Designing a nanobody against a DUF4258 domain-containing protein

How can one small binder satisfy a surface that is both oily and charged? The site on this DUF4258 domain-containing protein, from unclassified Ignavibacteria, sets a strand of aromatic residues among arginines, a lysine and acidic groups. Rings favor close packing, while charges and backbone groups need polar partners if they are to give up their water. Every structure and outcome here is computed, and no affinity has been measured.

The target sequence is: MKPIRLSLHAQSYLIKRGFSFAEVESAIRNCEWHLTDQGRYDCRKNFTFEKMWNGVHYSTKQVRPIFVKEENEIVVITVYTYFF

The starting nanobody is: QVKLEESGGGLVQAGGSLRLSCAASGSTEEIFIMGWFRQAPGKEREFVADILLENDGKYYADSVKGRFTIYRDNYKNTVYLQMNSLKPEDTAVYYCNALGEEDGRQYWGQGTQVTVSS

Here is the predicted structure of the unmutated complex.
Amino acid sequence: MKPIRLSLHAQSYLIKRGFSFAEVESAIRNCEWHLTDQGRYDCRKNFTFEKMWNGVHYSTKQVRPIFVKEENEIVVITVYTYFF
Amino acid sequence: QVKLEESGGGLVQAGGSLRLSCAASGSTEEIFIMGWFRQAPGKEREFVADILLENDGKYYADSVKGRFTIYRDNYKNTVYLQMNSLKPEDTAVYYCNALGEEDGRQYWGQGTQVTVSS
């Protein structure tokens, strides 16, 4: 099982986009991967949220990492989040 | 602020086609991904397709690959979802979504109903 690393770019969005490394790891380890033409993968995982985000209450947060497989690790390039 | 307006939903027979439209207005220069989610009654909202506005990169859920096509009108900040070979399981409210890069903001449309009869 390859270790997962957030790129510096992905780390810069932790607070702004409201995701954690644990959530990213959970998505990558437990959800189906989809490959793009450029060798990047994504996956999506829903988490119970039931909190305020930017002044609005949402029930669910979806965490969508964009990542690559390298020889010895998985590198997360960026992460998108959706609240609904 | 960004507003998203969906249109094009309706009732169609299985095997038929519909085209959904989502027009973005307002501060649209901050948007860099637009796409579609859908929600059937009693189910969680699920991803359908999206498009990166800077390079037209397109992503599809497995359940719609080969049947749905997402594309955009460069001039009007409008994305379209062409839905072919529709099945009853495609019945849902379809929501347009847009993401802004710089501030982690998201925008949802009001939804448009698609109903596929057998």

Numbering runs sequentially along each chain, with no antibody scheme. At the start, the binder's Phe32, Ile33, Phe37, Arg45, Asn97, Leu99, Gln106 and Trp108 lie against the target's aromatic strand, Tyr80 to Phe84. The binder's Asp50 forms salt bridges with target Arg44 and Arg64, and its CDR3 backbone reaches the helix carrying target Lys16 and Arg17. Each candidate is made from the current lead, the best design so far, and compared with it. Substitutions always name binder positions.

Is the candidate with L99M and Q106Y predicted to retain less affinity than the starting design? Yes, far less. In CDR3, Leu99 rests on target Tyr80 and Tyr82, while Gln106 rests on Tyr82 and Phe83 and hydrogen-bonds to the Phe83 backbone. Tyrosine lacks the amide suited to that bond, but no reliable pose emerges to test this explanation.

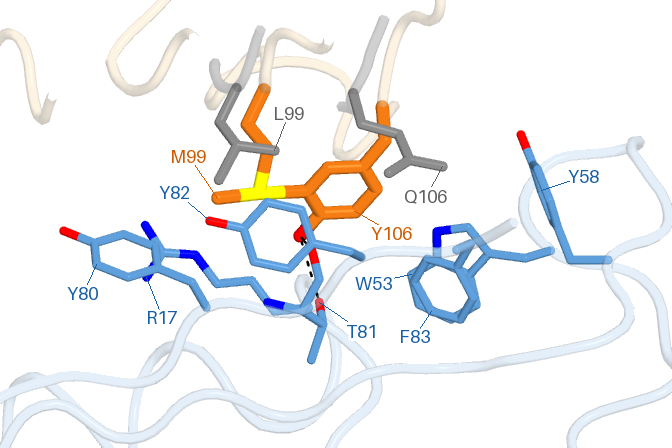
Q106Y and L99M near target Tyr80, Tyr82 and Phe83, with old side chains gray, new ones orange and target residues blue. The close-ups each come from a single predicted structure, whose polar contacts are dashed; the text follows the consensus of the predictions, so the two can differ.

What binding outcome is expected from F32L with Q106M? Likely comparable to the current lead, which stays. In CDR1, Leu32 gives up the phenylalanine's contact with target Tyr80 and only grazes Arg17. Met106 loses the backbone bond but lies against target Tyr58, Tyr82 and Phe83. That packing, or new contacts from CDR2 to target Gln38 and Asp42, may compensate.

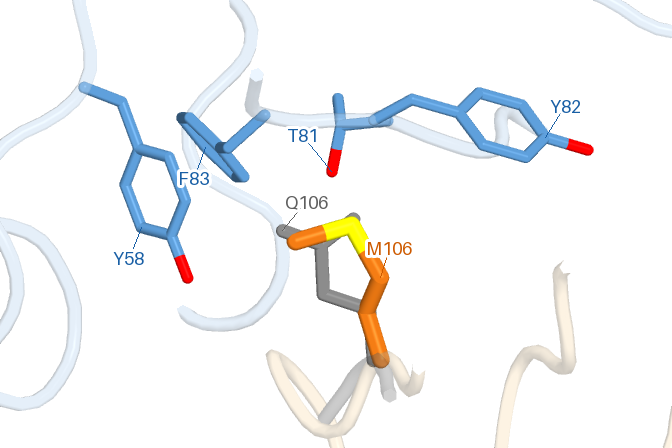
Q106M beside target Tyr58, Tyr82 and Phe83.

Is predicted binding better after D50G and D103V, or not? It is much worse, and the complex cannot be placed with confidence. Asp103 in CDR3 only brushes target Lys16, whereas Asp50 in CDR2 pairs with Arg44 and Arg64. Removing those salt bridges is the likelier cause, though the substitutions are not tested apart.

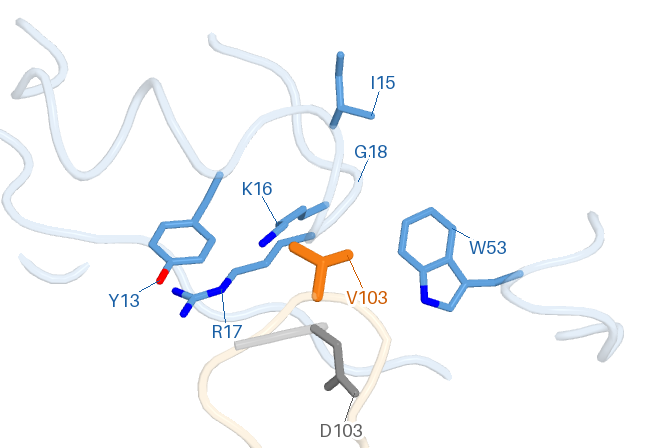
D103V near target Lys16 and Arg17, laid onto the earlier design's pose.

What do G104K and Q106V do to the modelled affinity? They lower it sharply, leaving no dependable pose. Gly104 in CDR3 skims target Lys16, Arg17 and Trp53, so lysine would bring bulk and positive charge to an already positive patch. Valine also cannot make the side-chain bond from position 106 to target Phe83.

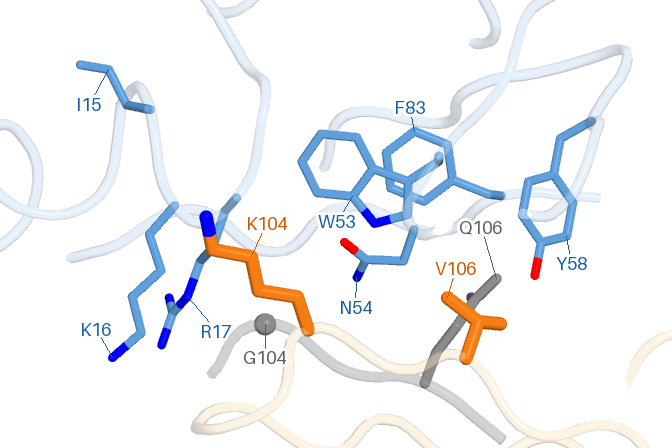
G104K and Q106V near target Lys16, Arg17, Trp53 and Phe83.

If we swap in L99G and G104S, is the binder predicted to hold on any differently? Yes, it loses some hold. Neither new residue keeps a steady contact, and glycine has no side chain to cover target Tyr80 and Tyr82. The binder shifts, finding contacts with target Phe84 and Arg64 but losing others, including its Ile33 on Tyr80 and Phe47 on Arg44.

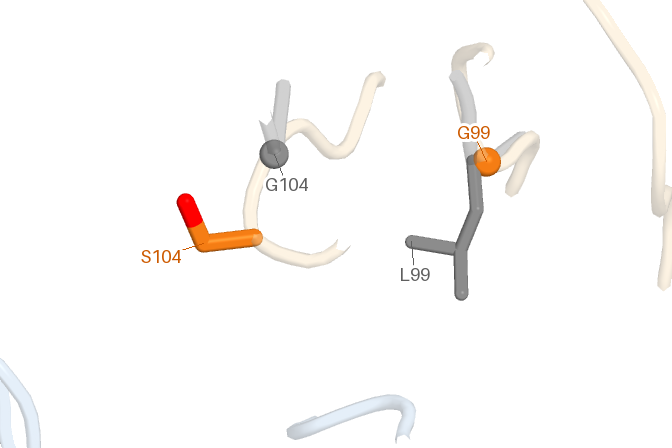
G104S and L99G, with the old binder laid onto the new pose and no target residue close enough to draw.

Does the candidate with L99M and E101F retain less predicted affinity? Yes, it retains less. Met99 still covers target Tyr80 and Tyr82, and Phe101 in CDR3 keeps the backbone hydrogen bond that Glu101 makes to Arg17. With so little changed, the contacts do not explain the decline.

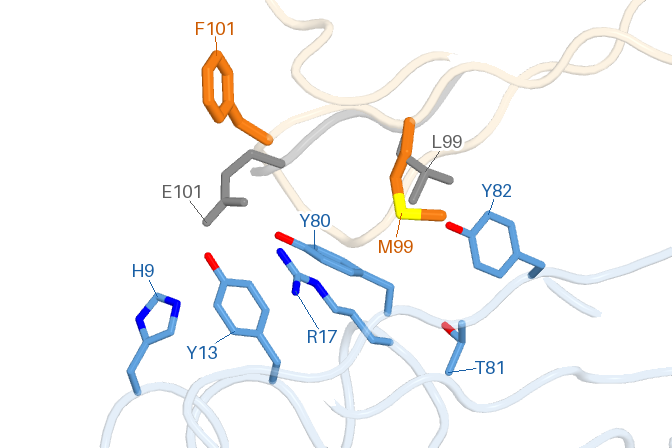
L99M and E101F near target Arg17, Tyr80 and Tyr82.

What should we expect from E101W with Q106D? Binding is likely much impaired, and no convincing pose is found. Tryptophan puts a large ring where Glu101 meets target Arg17, while aspartate shortens and charges the side chain that bonds to target Phe83. Either could be responsible.

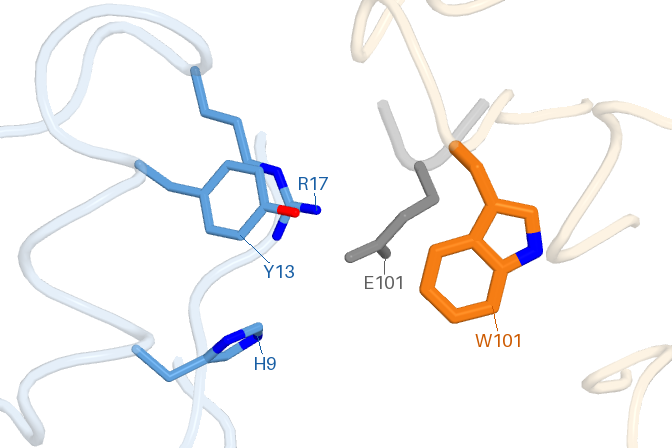
E101W near target His9, Tyr13 and Arg17, laid onto the earlier design's pose.

Is modelled binding better after N97L and E101F? Not better; it is about unchanged, so neither is kept. Leu97 in CDR3 rests on target Tyr82 as asparagine does, while Phe101 loses the backbone bond and merely grazes Arg17. Since E101F is tolerated here, suspicion for the earlier decline leans toward L99M, without proof.

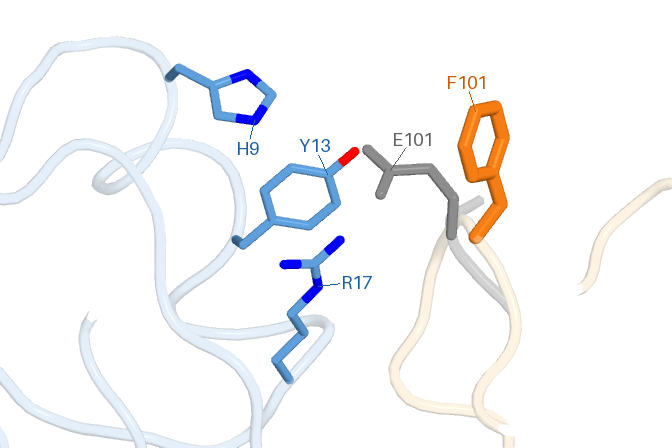
E101F beside target His9, Tyr13 and Arg17.

What do I33E and L99I do to the predicted affinity? They lower it. Ile99 keeps both target tyrosine contacts, but Glu33 in CDR1 leaves Tyr80, where isoleucine sits, to touch and hydrogen-bond with Tyr82. A new bond may not repay the cost of partly burying a charge, and isoleucine's different branching may matter too.

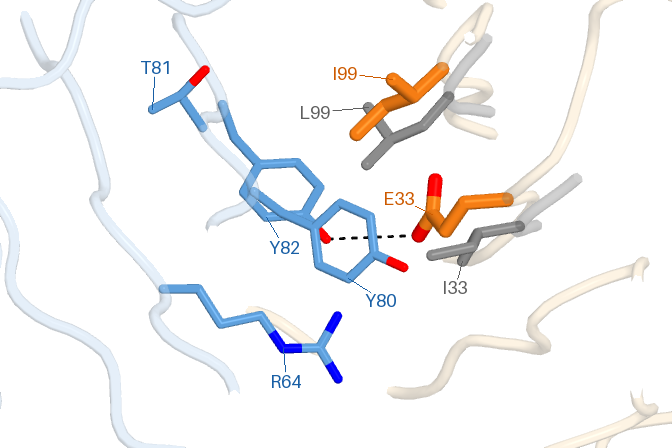
L99I and I33E near target Arg64, Tyr80 and Tyr82.

With F32Y and L52F swapped in, does the modelled hold change? Yes, the binder holds on better, and this candidate becomes the current lead. Tyr32 keeps the existing contact with target Tyr80. Leu52 in CDR2 has no steady partner, but Phe52 reaches target Arg64 and Tyr80. An aromatic face suits both neighbors and plausibly supplies the gain, although the substitutions arrive together.

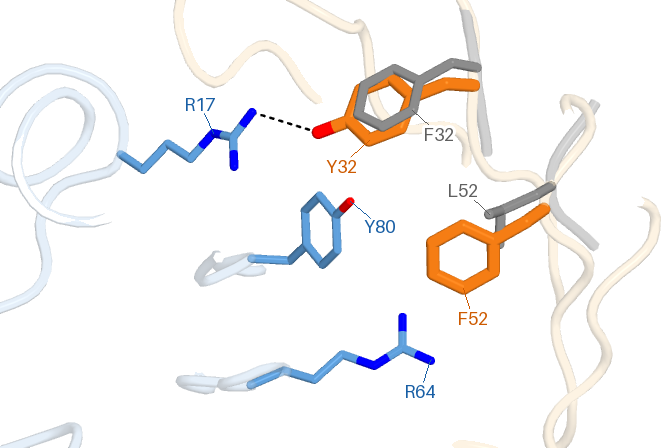
F32Y and L52F near target Arg17, Arg64 and Tyr80.

Is the candidate with Y32D and Y59M predicted to retain less affinity? No, it holds more, and both substitutions carry forward. Asp32 only brushes target Tyr80, so a ring there seems dispensable. In CDR2, Met59 keeps the tyrosine's contacts with target Thr36 and Asp42 and adds His34, perhaps because a flexible chain follows these strands more closely.

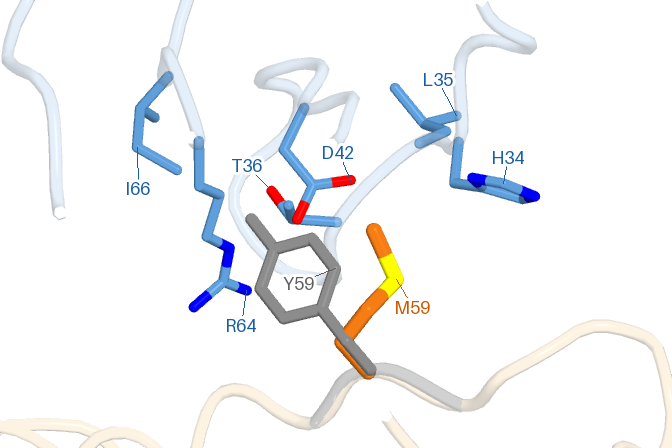
Y59M beside target His34, Leu35, Thr36 and Asp42.

What is the expected outcome of D50R with M59E? Binding is likely far poorer than the current lead's, with no trustworthy pose. Arginine replaces an acid facing the target's arginines, and glutamate replaces the methionine lying on target Asp42. Both would bring like charges together, so repulsion is a reasonable inference.

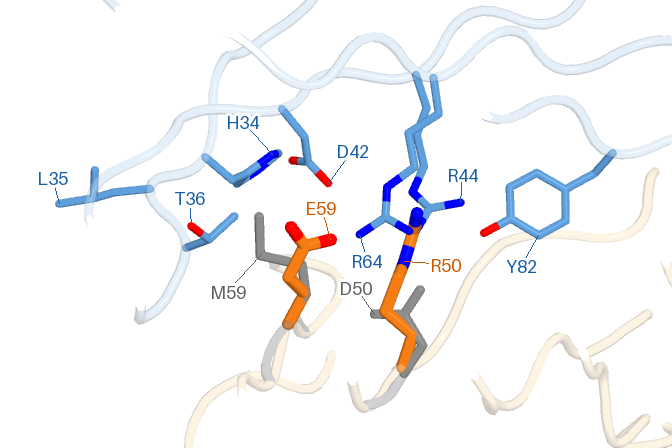
D50R and M59E near target Asp42, Arg44 and Arg64, laid onto the earlier design's pose.

Is predicted binding better after N55T and Q106Y, or not? It is far worse. Thr55 in CDR2 loses the asparagine's hydrogen bond to target Gln38 and hardly reaches it. Tyr106 lies against target Trp53 and Phe83 but loses the backbone bond. Methionine gives up that bond without an overall penalty, so the ring's bulk may be part of the trouble.

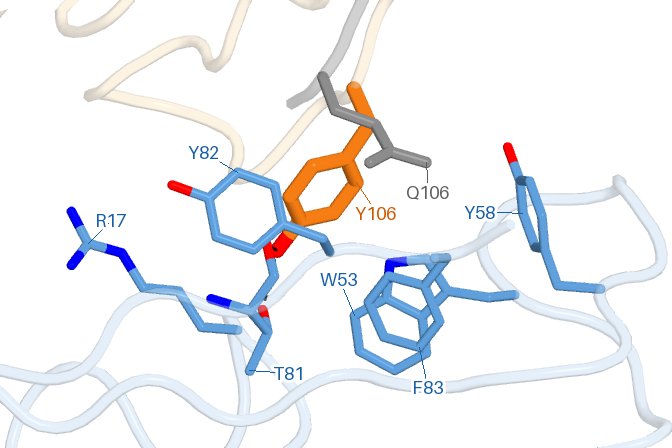
Q106Y near target Trp53, Tyr82 and Phe83.

What do K58L and Q106D do to the computed affinity? They lower it greatly. Leu58 in CDR2 loses the backbone bond that Lys58 makes to target Asp37. Asp106 still bonds to the target's Phe83 backbone but no longer packs against that residue. A salt bridge from binder Glu102 to target Lys16 appears, yet does not make up the difference.

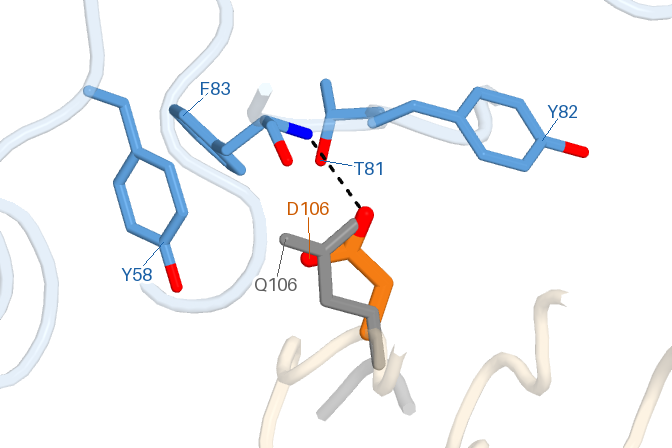
Q106D beside target Tyr58, Tyr82 and Phe83.

If we swap in M59Y and L99Y, is the hold expected to differ? Yes, much of it is lost. Tyr59 keeps only target Thr36, dropping His34 and Asp42. Tyr99 covers target Tyr80 and Tyr82 and adds a hydrogen bond to the Thr81 backbone, while binder Glu101 gains contact with Tyr80. These additions look favorable, so contacts alone hardly explain so large a fall.

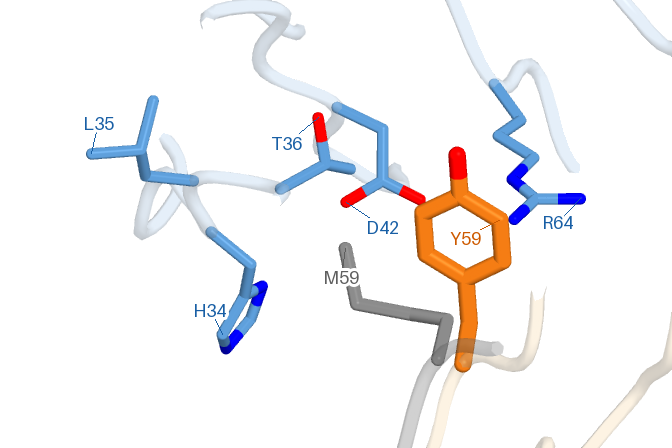
M59Y near target His34, Thr36 and Asp42.

Does the candidate with I33W and M59Y retain less modelled affinity? Yes, it retains less. Trp33 adds contact with target Arg64 and a hydrogen bond to Tyr80, but binder Phe52 loses Tyr80, suggesting that the rings compete for space. Tyr59 again misses target His34, and binder Glu101 loses its backbone bond to Tyr13.

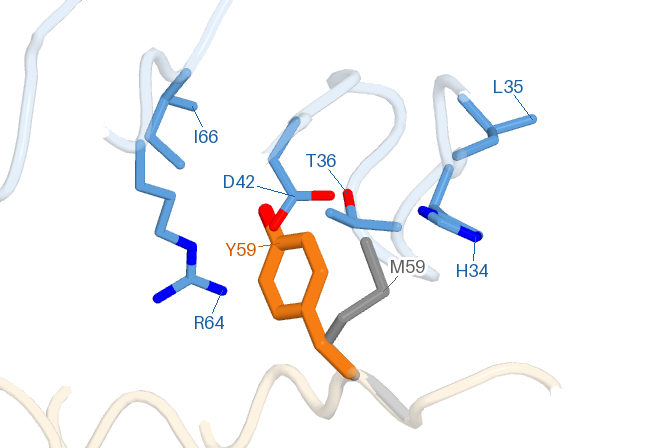
M59Y near target His34, Thr36, Asp42 and Ile66.

How is binding expected to fare with N55S and Q106N? Likely comparable, so the current lead stays. Ser55 preserves the hydrogen bond to target Gln38, though not the packing. Asn106 bonds to the backbone of target Thr81 and Phe83 and rests on Tyr82, so a shorter amide appears adequate. Elsewhere, binder Glu102 pairs with target Lys16, while Met59 loses His34.

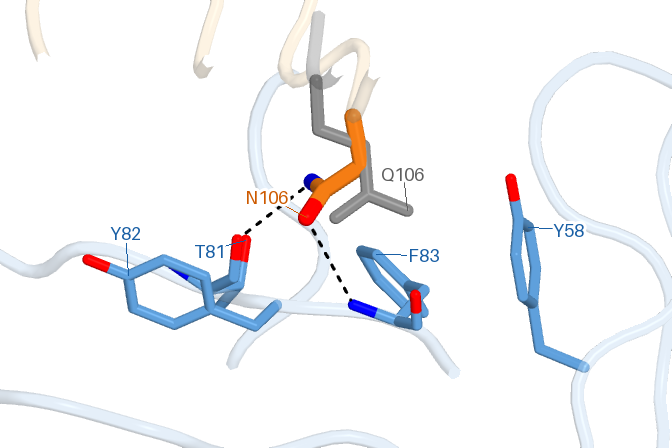
Q106N beside target Thr81, Tyr82 and Phe83.

Is modelled binding better after F52I and G104P? No, it is much worse. Ile52 has no steady contact where phenylalanine reaches target Tyr80. Pro104 grazes only target Asn54, whereas glycine also skims Lys16, Arg17 and Trp53. Binder Glu101 loses its backbone bonds to Tyr13 and Arg17, as might happen if proline reshapes CDR3.

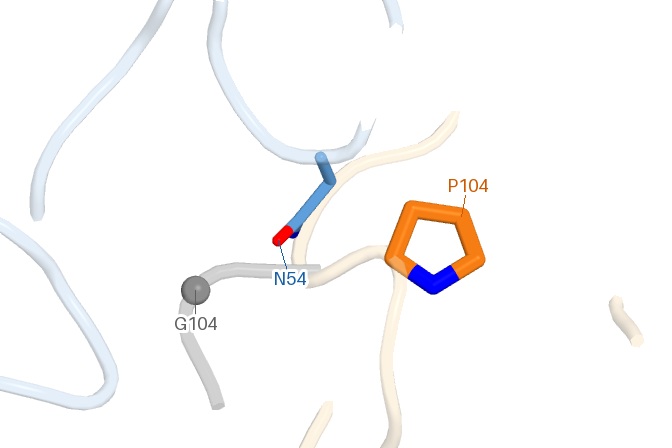
G104P near target Asn54, with the old binder laid onto the new pose.

What do I33V and L99H do to the predicted affinity? They raise it, and this candidate becomes the current lead. Val33 stays on target Tyr80, while His99 keeps Tyr80 and Tyr82 and adds a bond to the Thr81 backbone. Tyr99 makes that bond too, so histidine's smaller ring or the accompanying valine may matter. Binder Asp32, Glu44 and Phe52 gain contacts with target Tyr80, Thr60 and Ile66, respectively, though Glu101 loses its bond to Arg17.

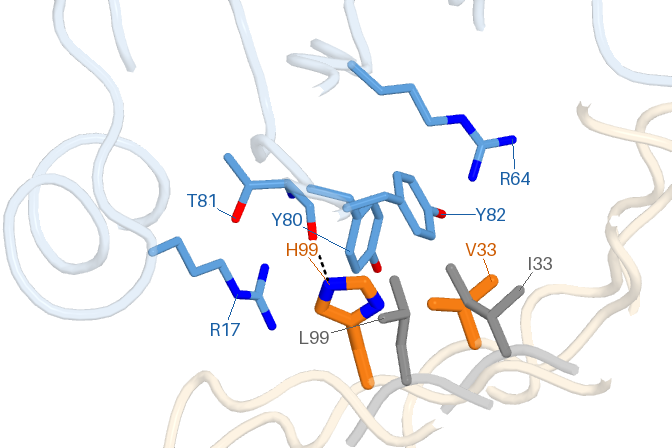
L99H and I33V near target Tyr80, Thr81 and Tyr82.

This candidate is the best overall. It carries F32D, I33V, L52F, Y59M and L99H, has a confidently modelled interface, and is predicted to bind far better than the start.

Its sequence is: QVKLEESGGGLVQAGGSLRLSCAASGSTEEIDVMGWFRQAPGKEREFVADIFLENDGKMYADSVKGRFTIYRDNYKNTVYLQMNSLKPEDTAVYYCNAHGEEDGRQYWGQGTQVTVSS

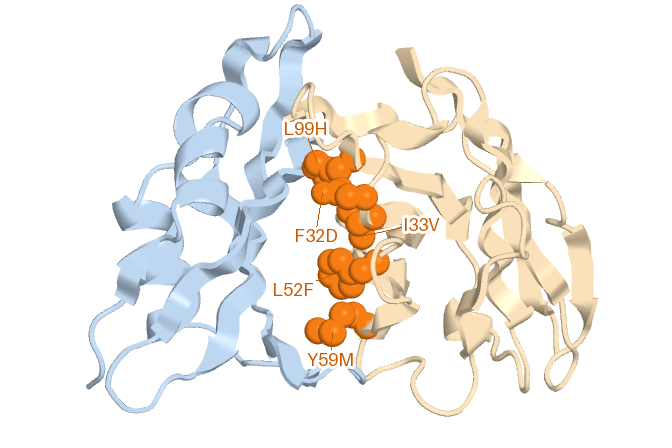
The whole final complex, with the target pale blue, the binder pale orange and side chains that differ from the start as orange spheres.

So what does this target want from a binder? The predictions favor close coverage of its aromatic strand, with small, nonpolar Val33, aromatic Phe52 and compact, polar His99 around target Tyr80. Binder Phe37, Arg45 and Trp108 cover target Tyr82 and Phe84. Position 106 favors a neutral amide that bonds to the Phe83 backbone, although methionine appears tolerated. Around that core, the models favor flexible Met59 across target His34, Thr36 and Asp42, a hydrogen-bonding side chain at 55 near Gln38, and acids facing the arginines: in the final complex, binder Asp50 pairs with Arg64 and Asp32 with Arg17.

The predictions discourage removing or reversing the charge at binder position 50, putting an acid at 59, or replacing Gly104. They also disfavor glutamate or tryptophan at 33, methionine, glycine, isoleucine or tyrosine at 99, and tyrosine, valine or aspartate at 106. Because every substitution is tested with a partner, these preferences are inferences from pairs, and an added contact alone is no assurance of better predicted binding.